# Fitting a nanobody to a DUF1902 protein from Bosea

How can one binder satisfy a surface where oily side chains, polar backbone and charges of both signs lie side by side? That is the problem posed by this site, built from strands, loops and helix, on the DUF1902 domain-containing protein from Bosea. Covering a hydrophobic group usually pays, while covering a polar one costs energy unless it receives a partner.

Target sequence: MRIVKFEVFRDDDAGVWWASSTTDAGIVTEADTIEALRERLKLLVPDFLETEEELRIDMEVHVSDIVQAA

Starting nanobody: QVQLVESGGGLVQTGGSLRLSCAASGRTSSLDAMGWFRQAPGKEREFVSSIFLRSGRTFYANSVKGRFTISRDNAKNTVYLQMNSLKAEDTAVYYCAAIDDGGGVILSDSFYDYWGQGTQVTVSS

Predicted starting complex, target first:
Amino acid sequence: MRIVKFEVFRDDDAGVWWASSTTDAGIVTEADTIEALRERLKLLVPDFLETEEELRIDMEVHVSDIVQAA
Amino acid sequence: QVQLVESGGGLVQTGGSLRLSCAASGRTSSLDAMGWFRQAPGKEREFVSSIFLRSGRTFYANSVKGRFTISRDNAKNTVYLQMNSLKAEDTAVYYCAAIDDGGGVILSDSFYDYWGQGTQVTVSS
Repeated sequence: MRIVKFEVFRDDDAGVWWASSTTDAGIVTEADTIEALRERLKLLVPDFLETEEELRIDMEVHVSDIVQAA
Repeated sequence: QVQLVESGGGLVQTGGSLRLSCAASGRTSSLDAMGWFRQAPGKEREFVSSIFLRSGRTFYANSVKGRFTISRDNAKNTVYLQMNSLKAEDTAVYYCAAIDDGGGVILSDSFYDYWGQGTQVTVSS
């Protein structure tokens, strides 16, 4: 079973989540929600790798907020 | 369904600048990304730069980082490539390309659905 890892970030200005692969070069995509991003990756990754091998897609979500105490 | 027309190529001296334009027409509202590829004589086509049209997020090949800047004008369905500090190795035919459908793989030419005919950039020393 091949594992493909992505780092996922929130872009609040654009209103999207975007994913960039860390185990395979050249896979970058974005979507409105994490759920939509997951579905998109399930379609794109097998096609990009040109494989029928079983895949596990791991997503590491990176979110940070800066808050100012009132 | 979507047509891409490049312009702005030409002959320039080393250290000079050029600005390429790519105008998209047709059913452009579904385009998610546009980008630039180039092919020099006897070489394979290579990625130069791309931009997600919604987010404005940009990507560059290492060989052009710091020298080239991609930008977009969504109202005109046009992207631009500002090429500065040009080198002889930048000599190539530059192709505009676009991805139709919800955000594809930007760095691979196989995921671009539409292609322009190319514009020649020649950098003379």

Every structure and outcome here is a model's prediction, untested by experiment. Each step makes one mutation in the parent sequence, meaning the best design so far. Residues are numbered sequentially along each chain, without an antibody numbering scheme, and CDR1, CDR2 and CDR3 are the nanobody's binding loops.

## Along the target's strands

Binder Ser55, in CDR2, hydrogen-bonds to target Glu30. Would the nanobody bind better or worse with asparagine in place of Ser55?

Result: Neither; predicted binding is similar, and the parent sequence stays. Asn55 rests against target Trp18 and hydrogen-bonds to target Ser20. The pose shifts, taking binder Phe52 off target Thr29 and Glu30, so gains and losses may cancel.

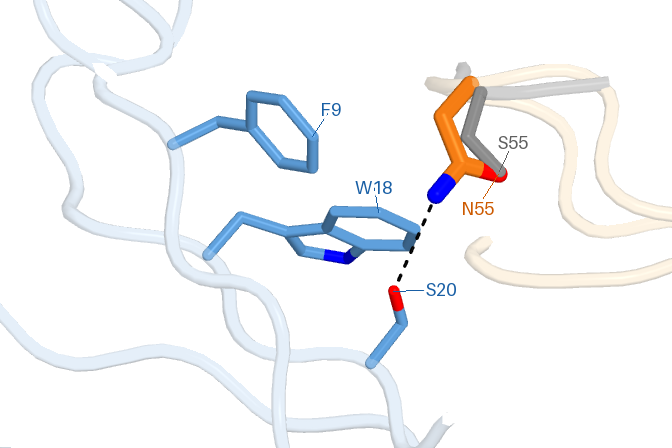
Asparagine (orange) in place of Ser55 (gray), with target Phe9, Trp18 and Ser20 (blue) and the old binder laid onto the new pose. Throughout, dashed lines are the polar contacts of just the one model drawn; only those that persist from model to model count as bonds in the text.

In CDR3, the backbone of Gly103 hydrogen-bonds to target Thr29. With histidine in place of Gly103, does the binder still hold on as well?

Result: Yes, just as well in the model, and glycine is retained. His103 loses that bond and only grazes target Leu44, but binder Val105 now packs against the same leucine, perhaps compensating.

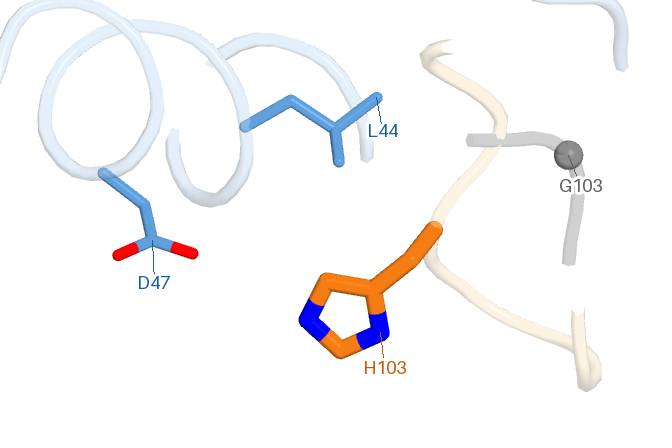
Histidine in place of Gly103, with target Leu44 and Asp47.

Arg57 of CDR2 forms a salt bridge with target Asp11 and lies against target Trp18. Which binds more tightly, the parent sequence or a variant with phenylalanine in place of Arg57?

Result: The parent sequence is predicted to. The variant cannot be placed reliably, so its contacts are unknown. A phenyl ring cannot replace the charge pairing with Asp11, which is a plausible cause.

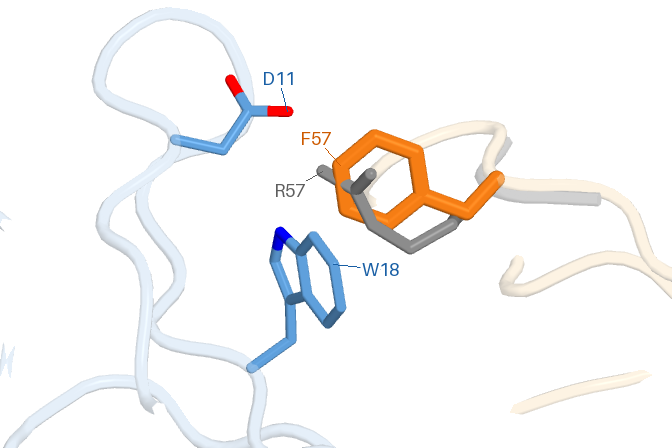
Phenylalanine in place of Arg57, with target Asp11 and Trp18.

Phe59, also in CDR2, leans on target Val28. Does isoleucine in place of Phe59 bring about stronger binding?

Result: No; computed binding roughly matches that of the parent sequence, which is kept. Ile59 reaches the same valine, suggesting that either hydrophobic side chain can supply this contact.

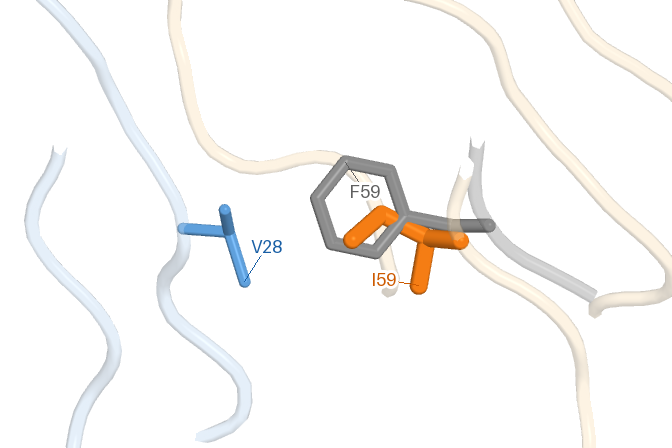
Isoleucine in place of Phe59, with target Val28.

## CDR1 and the edge of the site

The binder's Asp32, in CDR1, has no lasting contact with the target. Is the interaction likely to be reinforced by glutamate in place of Asp32?

Result: Yes, the model has it reinforced, and the mutation joins the parent sequence. Glu32 forms a salt bridge with Arg40 on the target's helix. The charge is unchanged, so the benefit probably comes from the reach of one extra methylene group.

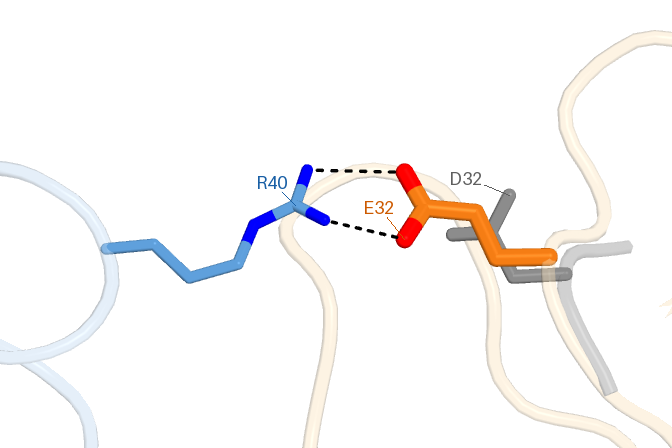
Glutamate in place of binder Asp32, with target Arg40.

## Around target Ile27 and Val28

Val105 of CDR3 sits against the hydrophobic target residues Ile27 and Phe48. Would binding be better or worse with asparagine in place of Val105?

Result: Better, by prediction, and Asn105 is carried forward. It still touches Ile27, and its amide hydrogen-bonds to the backbone of target Gly26 and Val28. Binder Ile106 gains a backbone-to-backbone bond with Val28, binder Phe59 reaches target Trp18, and the backbone bond to target Arg40 passes from binder Gly102 to Asp101. Some packing on target Val16 and Asp47 is lost. The likely lesson is that an oily-looking spot can contain backbone groups that reward a polar partner.

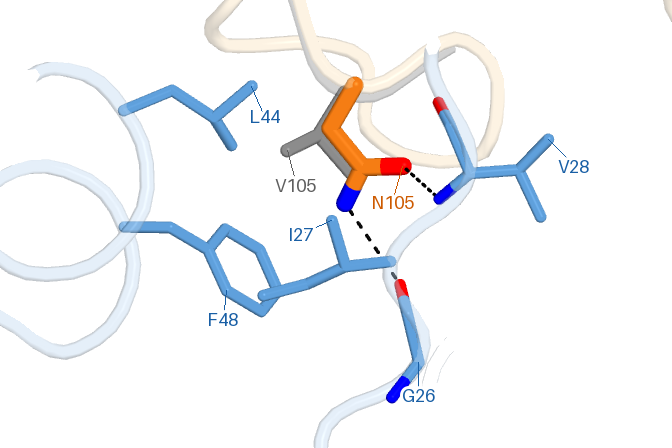
Asparagine in place of Val105, with target Gly26, Ile27, Val28, Leu44 and Phe48.

Binder Phe59 now touches both Trp18 and Val28 of the target. With methionine in place of Phe59, does the nanobody hold on as well as before?

Result: No, it is expected to hold on less well. Met59 keeps Val28 but misses Trp18, and binder Asp101 loses its bond to target Arg40. Isoleucine was tolerated before the Trp18 contact existed, so the ring may matter more in this parent sequence.

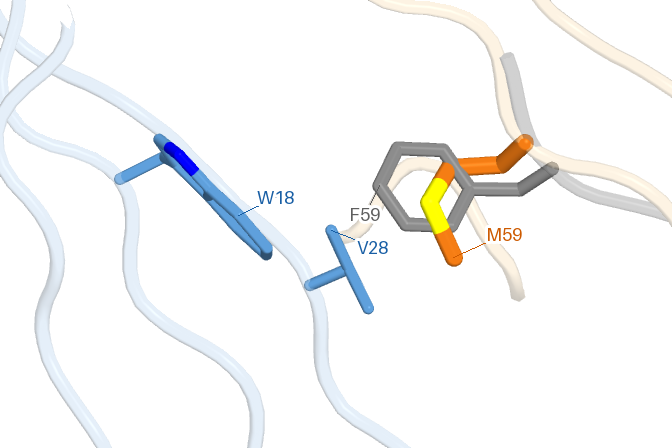
Methionine in place of Phe59, with target Trp18 and Val28.

Binder Asn105 bonds to the target backbone at Gly26 and Val28 and touches Ile27. Compare leucine in place of Asn105 with the parent sequence: which binds more tightly?

Result: The parent sequence does, in the model. Leu105 nestles among target Ile27, Thr29, Leu44 and Phe48, but its side chain cannot hydrogen-bond, and binder Ile106 stops packing against Val28. Since leucine and asparagine are similar in size, the amide seems worth more here than added hydrophobic contact.

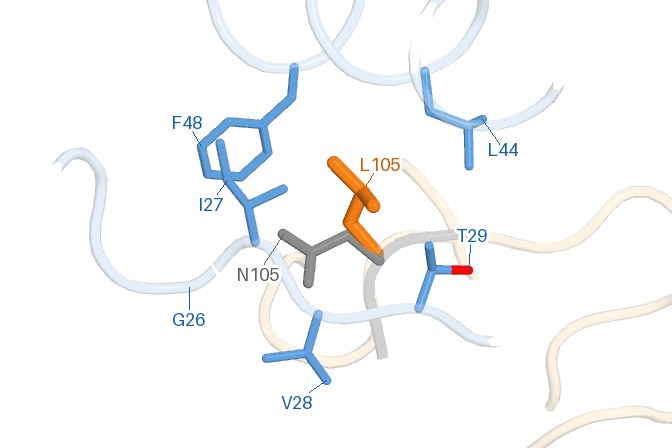
Leucine in place of Asn105, with target Gly26, Ile27, Val28, Thr29, Leu44 and Phe48.

The ring of Phe52, in CDR2, lies across target Val28, Thr29 and Glu30. Does isoleucine in place of Phe52 strengthen binding?

Result: No, predicted binding weakens. Ile52 only brushes target Ser20 and Val28, and the pose shifts. Salt bridges break between binder Glu32 and target Arg40, and between binder Arg54 and target Asp32. The broad ring probably helps set the nanobody's position on the strand.

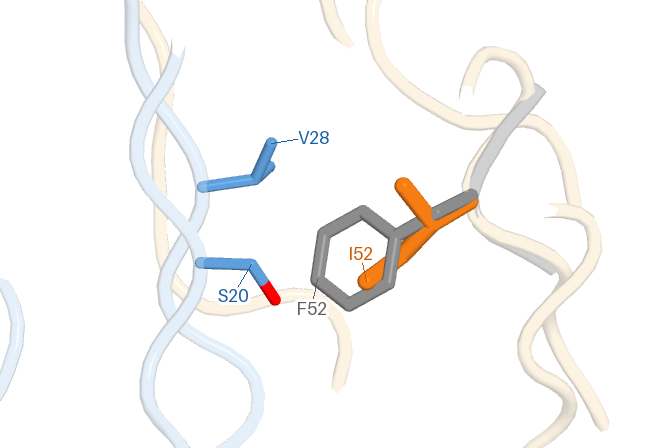
Isoleucine in place of Phe52, with target Ser20 and Val28.

Glutamine in place of Asn105 lengthens the binder side chain that bonds to target Gly26 and Val28. Is this likely to reinforce the interaction?

Result: No, the model suggests it is undermined. Gln105 bonds to Gly26 and touches target Ile27 and Phe48, but misses the Val28 backbone, while binder Asp101 releases target Arg40. Apparently the amide must also sit at a suitable distance from its own backbone.

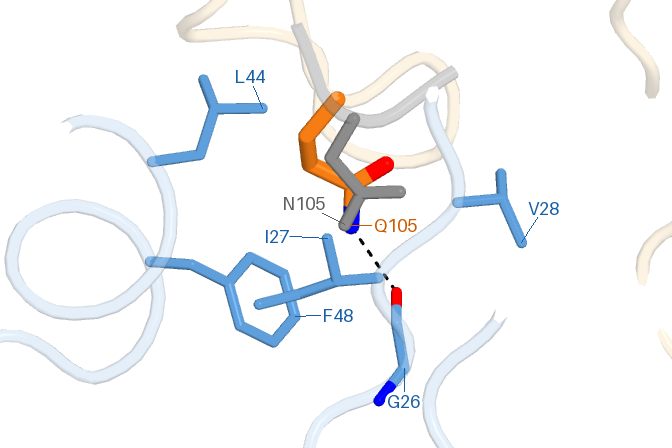
Glutamine in place of Asn105, with target Gly26, Ile27, Val28, Leu44 and Phe48.

## Facing the target's helix

In the current parent sequence, Gly103 only skims target Arg40. Would the nanobody bind better or worse with aspartate in place of Gly103?

Result: Far worse, according to the prediction. Asp103 does form a salt bridge with Arg40, while the arginine's backbone partner switches from binder Asp101 to Gly102. These contacts do not explain so large a loss. The loop may be strained, or the new acid may compete with binder Glu32.

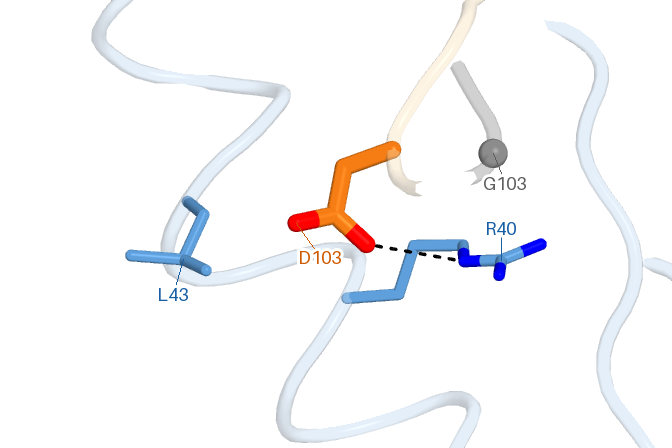
Aspartate in place of Gly103, with target Arg40 and Leu43.

Phe111 of CDR3 rests on Leu44 and Phe48 of the target's helix. With tyrosine in place of Phe111, does the binder hold on as well as before?

Result: Yes, and even better in the model, so Tyr111 enters the parent sequence. It keeps both packing contacts and adds hydrogen bonds to target Asp47 and the backbone of Phe48. The added hydroxyl thus finds partners without displacing the ring, which appears to outweigh a lost bond between binder Ser55 and target Glu30.

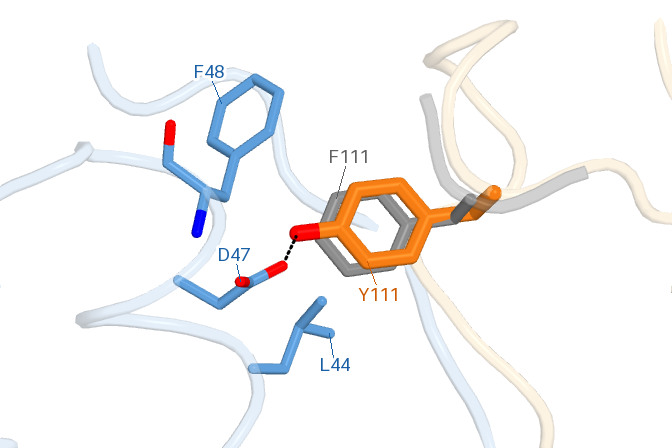
Tyrosine in place of Phe111, with target Leu44, Asp47 and Phe48.

## Where CDR2 and CDR3 meet the strand

The backbone of binder Gly104 hydrogen-bonds to target Thr29. Which binds more tightly, a variant with asparagine in place of Gly104 or the parent sequence?

Result: The parent sequence, by a wide predicted margin. Asn104 makes only glancing contact with target Val28, Thr29 and Leu44. The Thr29 bond moves to binder Gly103, and binder Asp101 loses target Arg40, suggesting that the loop must rearrange to accommodate a side chain.

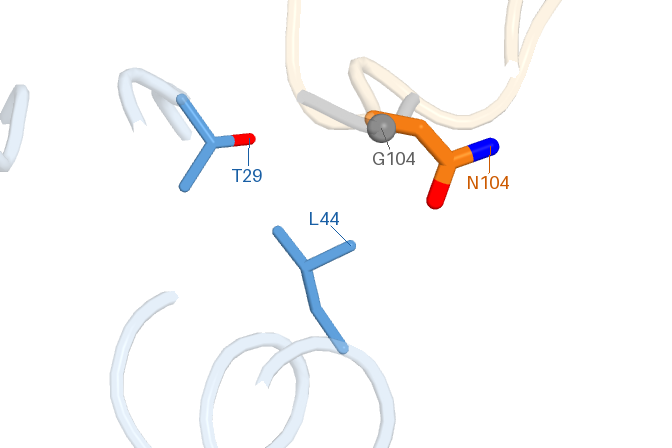
Asparagine in place of Gly104, with target Thr29 and Leu44.

Ile106 of CDR3 pairs backbone to backbone with target Val28 and also packs against it. Does aspartate in place of Ile106 bring about stronger binding?

Result: No, computed binding weakens sharply. The pose shifts, and Asp106 loses both contacts, retaining just a faint touch on target Leu44. A carboxylate is costly to strip of water and probably cannot settle against the valine.

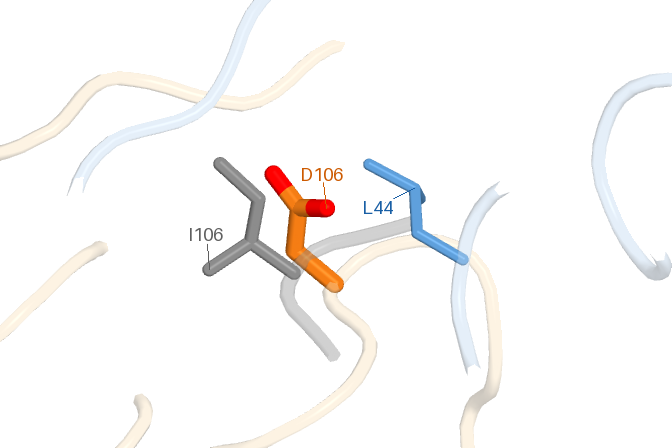
Aspartate in place of Ile106, with target Leu44.

Binder Phe52 still covers target Val28, Thr29 and Glu30. Is lysine in place of Phe52 likely to reinforce the interaction?

Result: No, it is predicted to undermine it severely. Lys52 forms a salt bridge with Glu30, but the ring's packing disappears, as do the bridges from binder Glu32 to target Arg40 and from binder Arg54 to target Asp32. As with isoleucine, removing the flat ring seems to unsettle contacts well beyond its own.

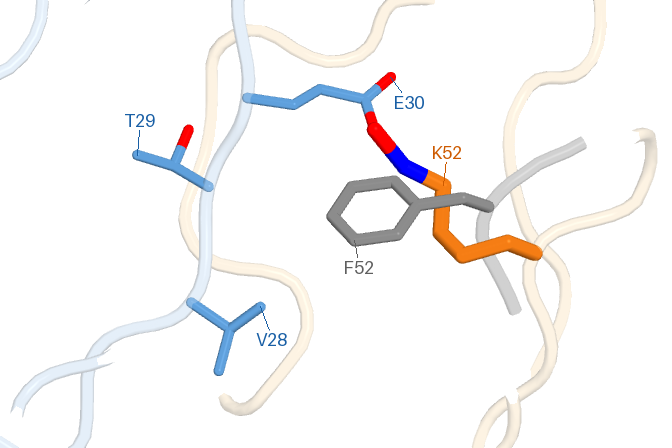
Lysine in place of Phe52, with target Val28, Thr29 and Glu30.

## The middle of CDR3

Binder Gly103 remains in light contact with target Arg40. Would binding be better or worse with lysine in place of Gly103?

Result: Much worse, in the model. Lys103 hardly engages target Arg40 or Leu44, and binder Asp101 loses its bond to the arginine. Repulsion may contribute, but aspartate also fares badly. Histidine was tolerated in the starting design, so the loop may have come to need glycine, or at least no charge here, in its later arrangement.

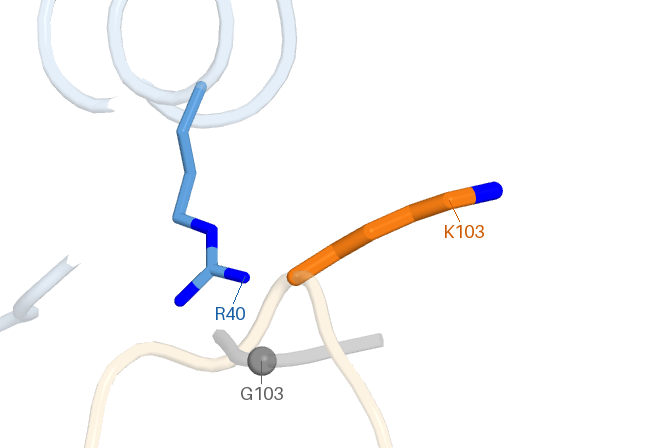
Lysine in place of Gly103, with target Arg40.

Binder Asn105 now touches target Ile27 and Leu44 while bonding to the backbone of Gly26 and Val28. With alanine in place of Asn105, does the nanobody keep its hold?

Result: No, its predicted hold is far weaker. Ala105 touches only target Phe48, and binder Phe59, Asp101 and Ser108 lose contacts with target Trp18, Arg40 and Phe48, respectively. Like valine, leucine and glutamine, alanine cannot reproduce asparagine's backbone bonding, which probably organizes the neighbouring interface.

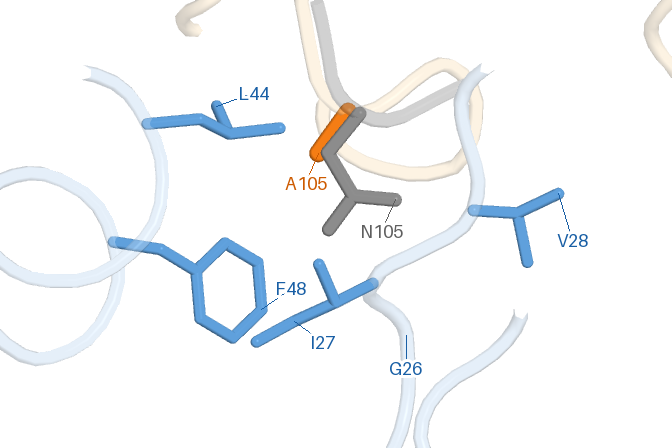
Alanine in place of Asn105, with target Gly26, Ile27, Val28, Leu44 and Phe48.

Leucine in place of Ile106 moves a branch in the binder side chain that packs against target Val28. Which isomer gives tighter binding?

Result: The isoleucine of the parent sequence, by a large computed margin. Leu106 preserves the backbone bond to Val28 but loses the packing, and binder Asp101 again releases target Arg40. Branching close to the backbone may be what fits, although the contacts only partly explain the size of the drop.

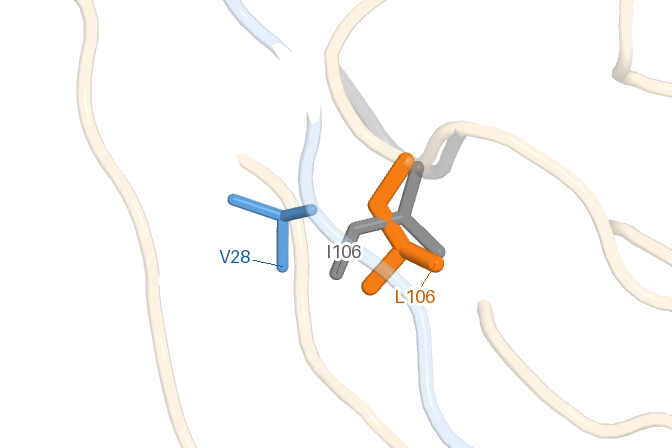
Leucine in place of Ile106, with target Val28.

Tryptophan in place of Ile106 puts a much larger binder side chain at this contact with target Val28. Does stronger binding follow?

Result: No, modelled binding weakens greatly. Trp106 keeps both the backbone bond and the packing, and also reaches target Glu30. However, binder Phe52 comes off target Val28 and Thr29, and binder Glu32 loses target Arg40. The bulky indole probably crowds Phe52 off the surface they share.

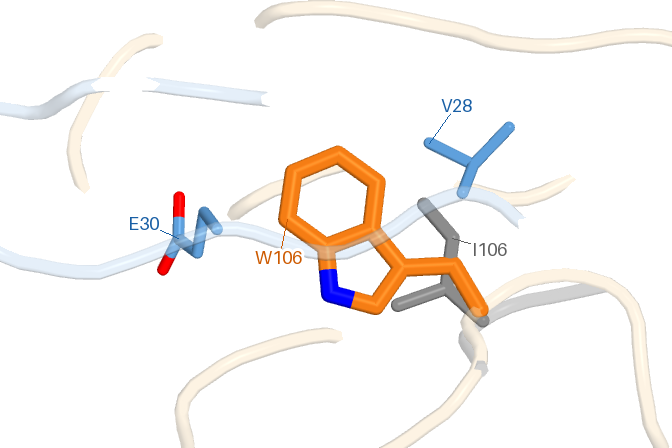
Tryptophan in place of Ile106, with target Val28 and Glu30.

## The interface as a whole

The best design carries glutamate in place of Asp32, asparagine in place of Val105 and tyrosine in place of Phe111. It is predicted to bind far better than the starting nanobody, with moderate confidence in the modelled interface.

Final sequence: QVQLVESGGGLVQTGGSLRLSCAASGRTSSLEAMGWFRQAPGKEREFVSSIFLRSGRTFYANSVKGRFTISRDNAKNTVYLQMNSLKAEDTAVYYCAAIDDGGGNILSDSYYDYWGQGTQVTVSS

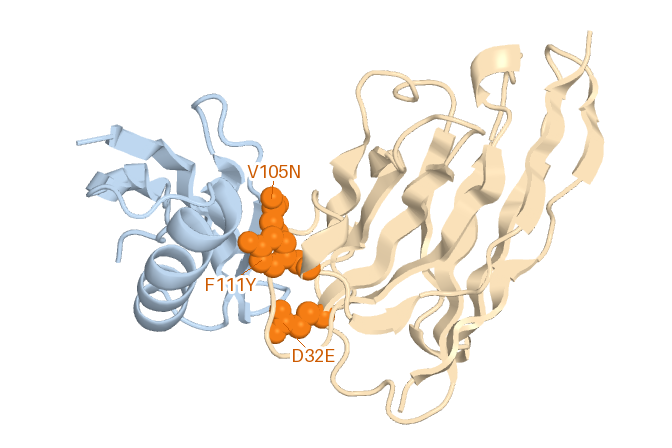
The final complex, with the target in pale blue, the binder in pale orange and the side chains that differ from the start as orange spheres.

What does this target want from a binder? The predictions favor a CDR3 that satisfies the target backbone from Gly26 to Thr29. Binder Asn105 supplies a short amide, Ile106 combines backbone pairing with a closely fitting hydrophobic shape, and Gly103 and Gly104 probably give the loop room to settle. Against the helix, binder Tyr111 offers both an aromatic ring and a hydroxyl.

Over the strands, the predictions favor aromatic rings at binder positions 52 and, once target Trp18 is within reach, 59. They also favor complementary charges around this core: binder Glu32 with target Arg40, binder Arg57 with target Asp11, and binder Arg54 with target Asp32, though Arg54 itself is never varied. Binder position 55 appears more tolerant.

They disfavor charges at binder positions 52, 103 and 106, a larger residue at 104, a longer amide or a nonpolar side chain at 105, and a reshaped or bulkier one at 106. On this surface, a new salt bridge or extra packing tends to help in the model only when the main contacts around it survive.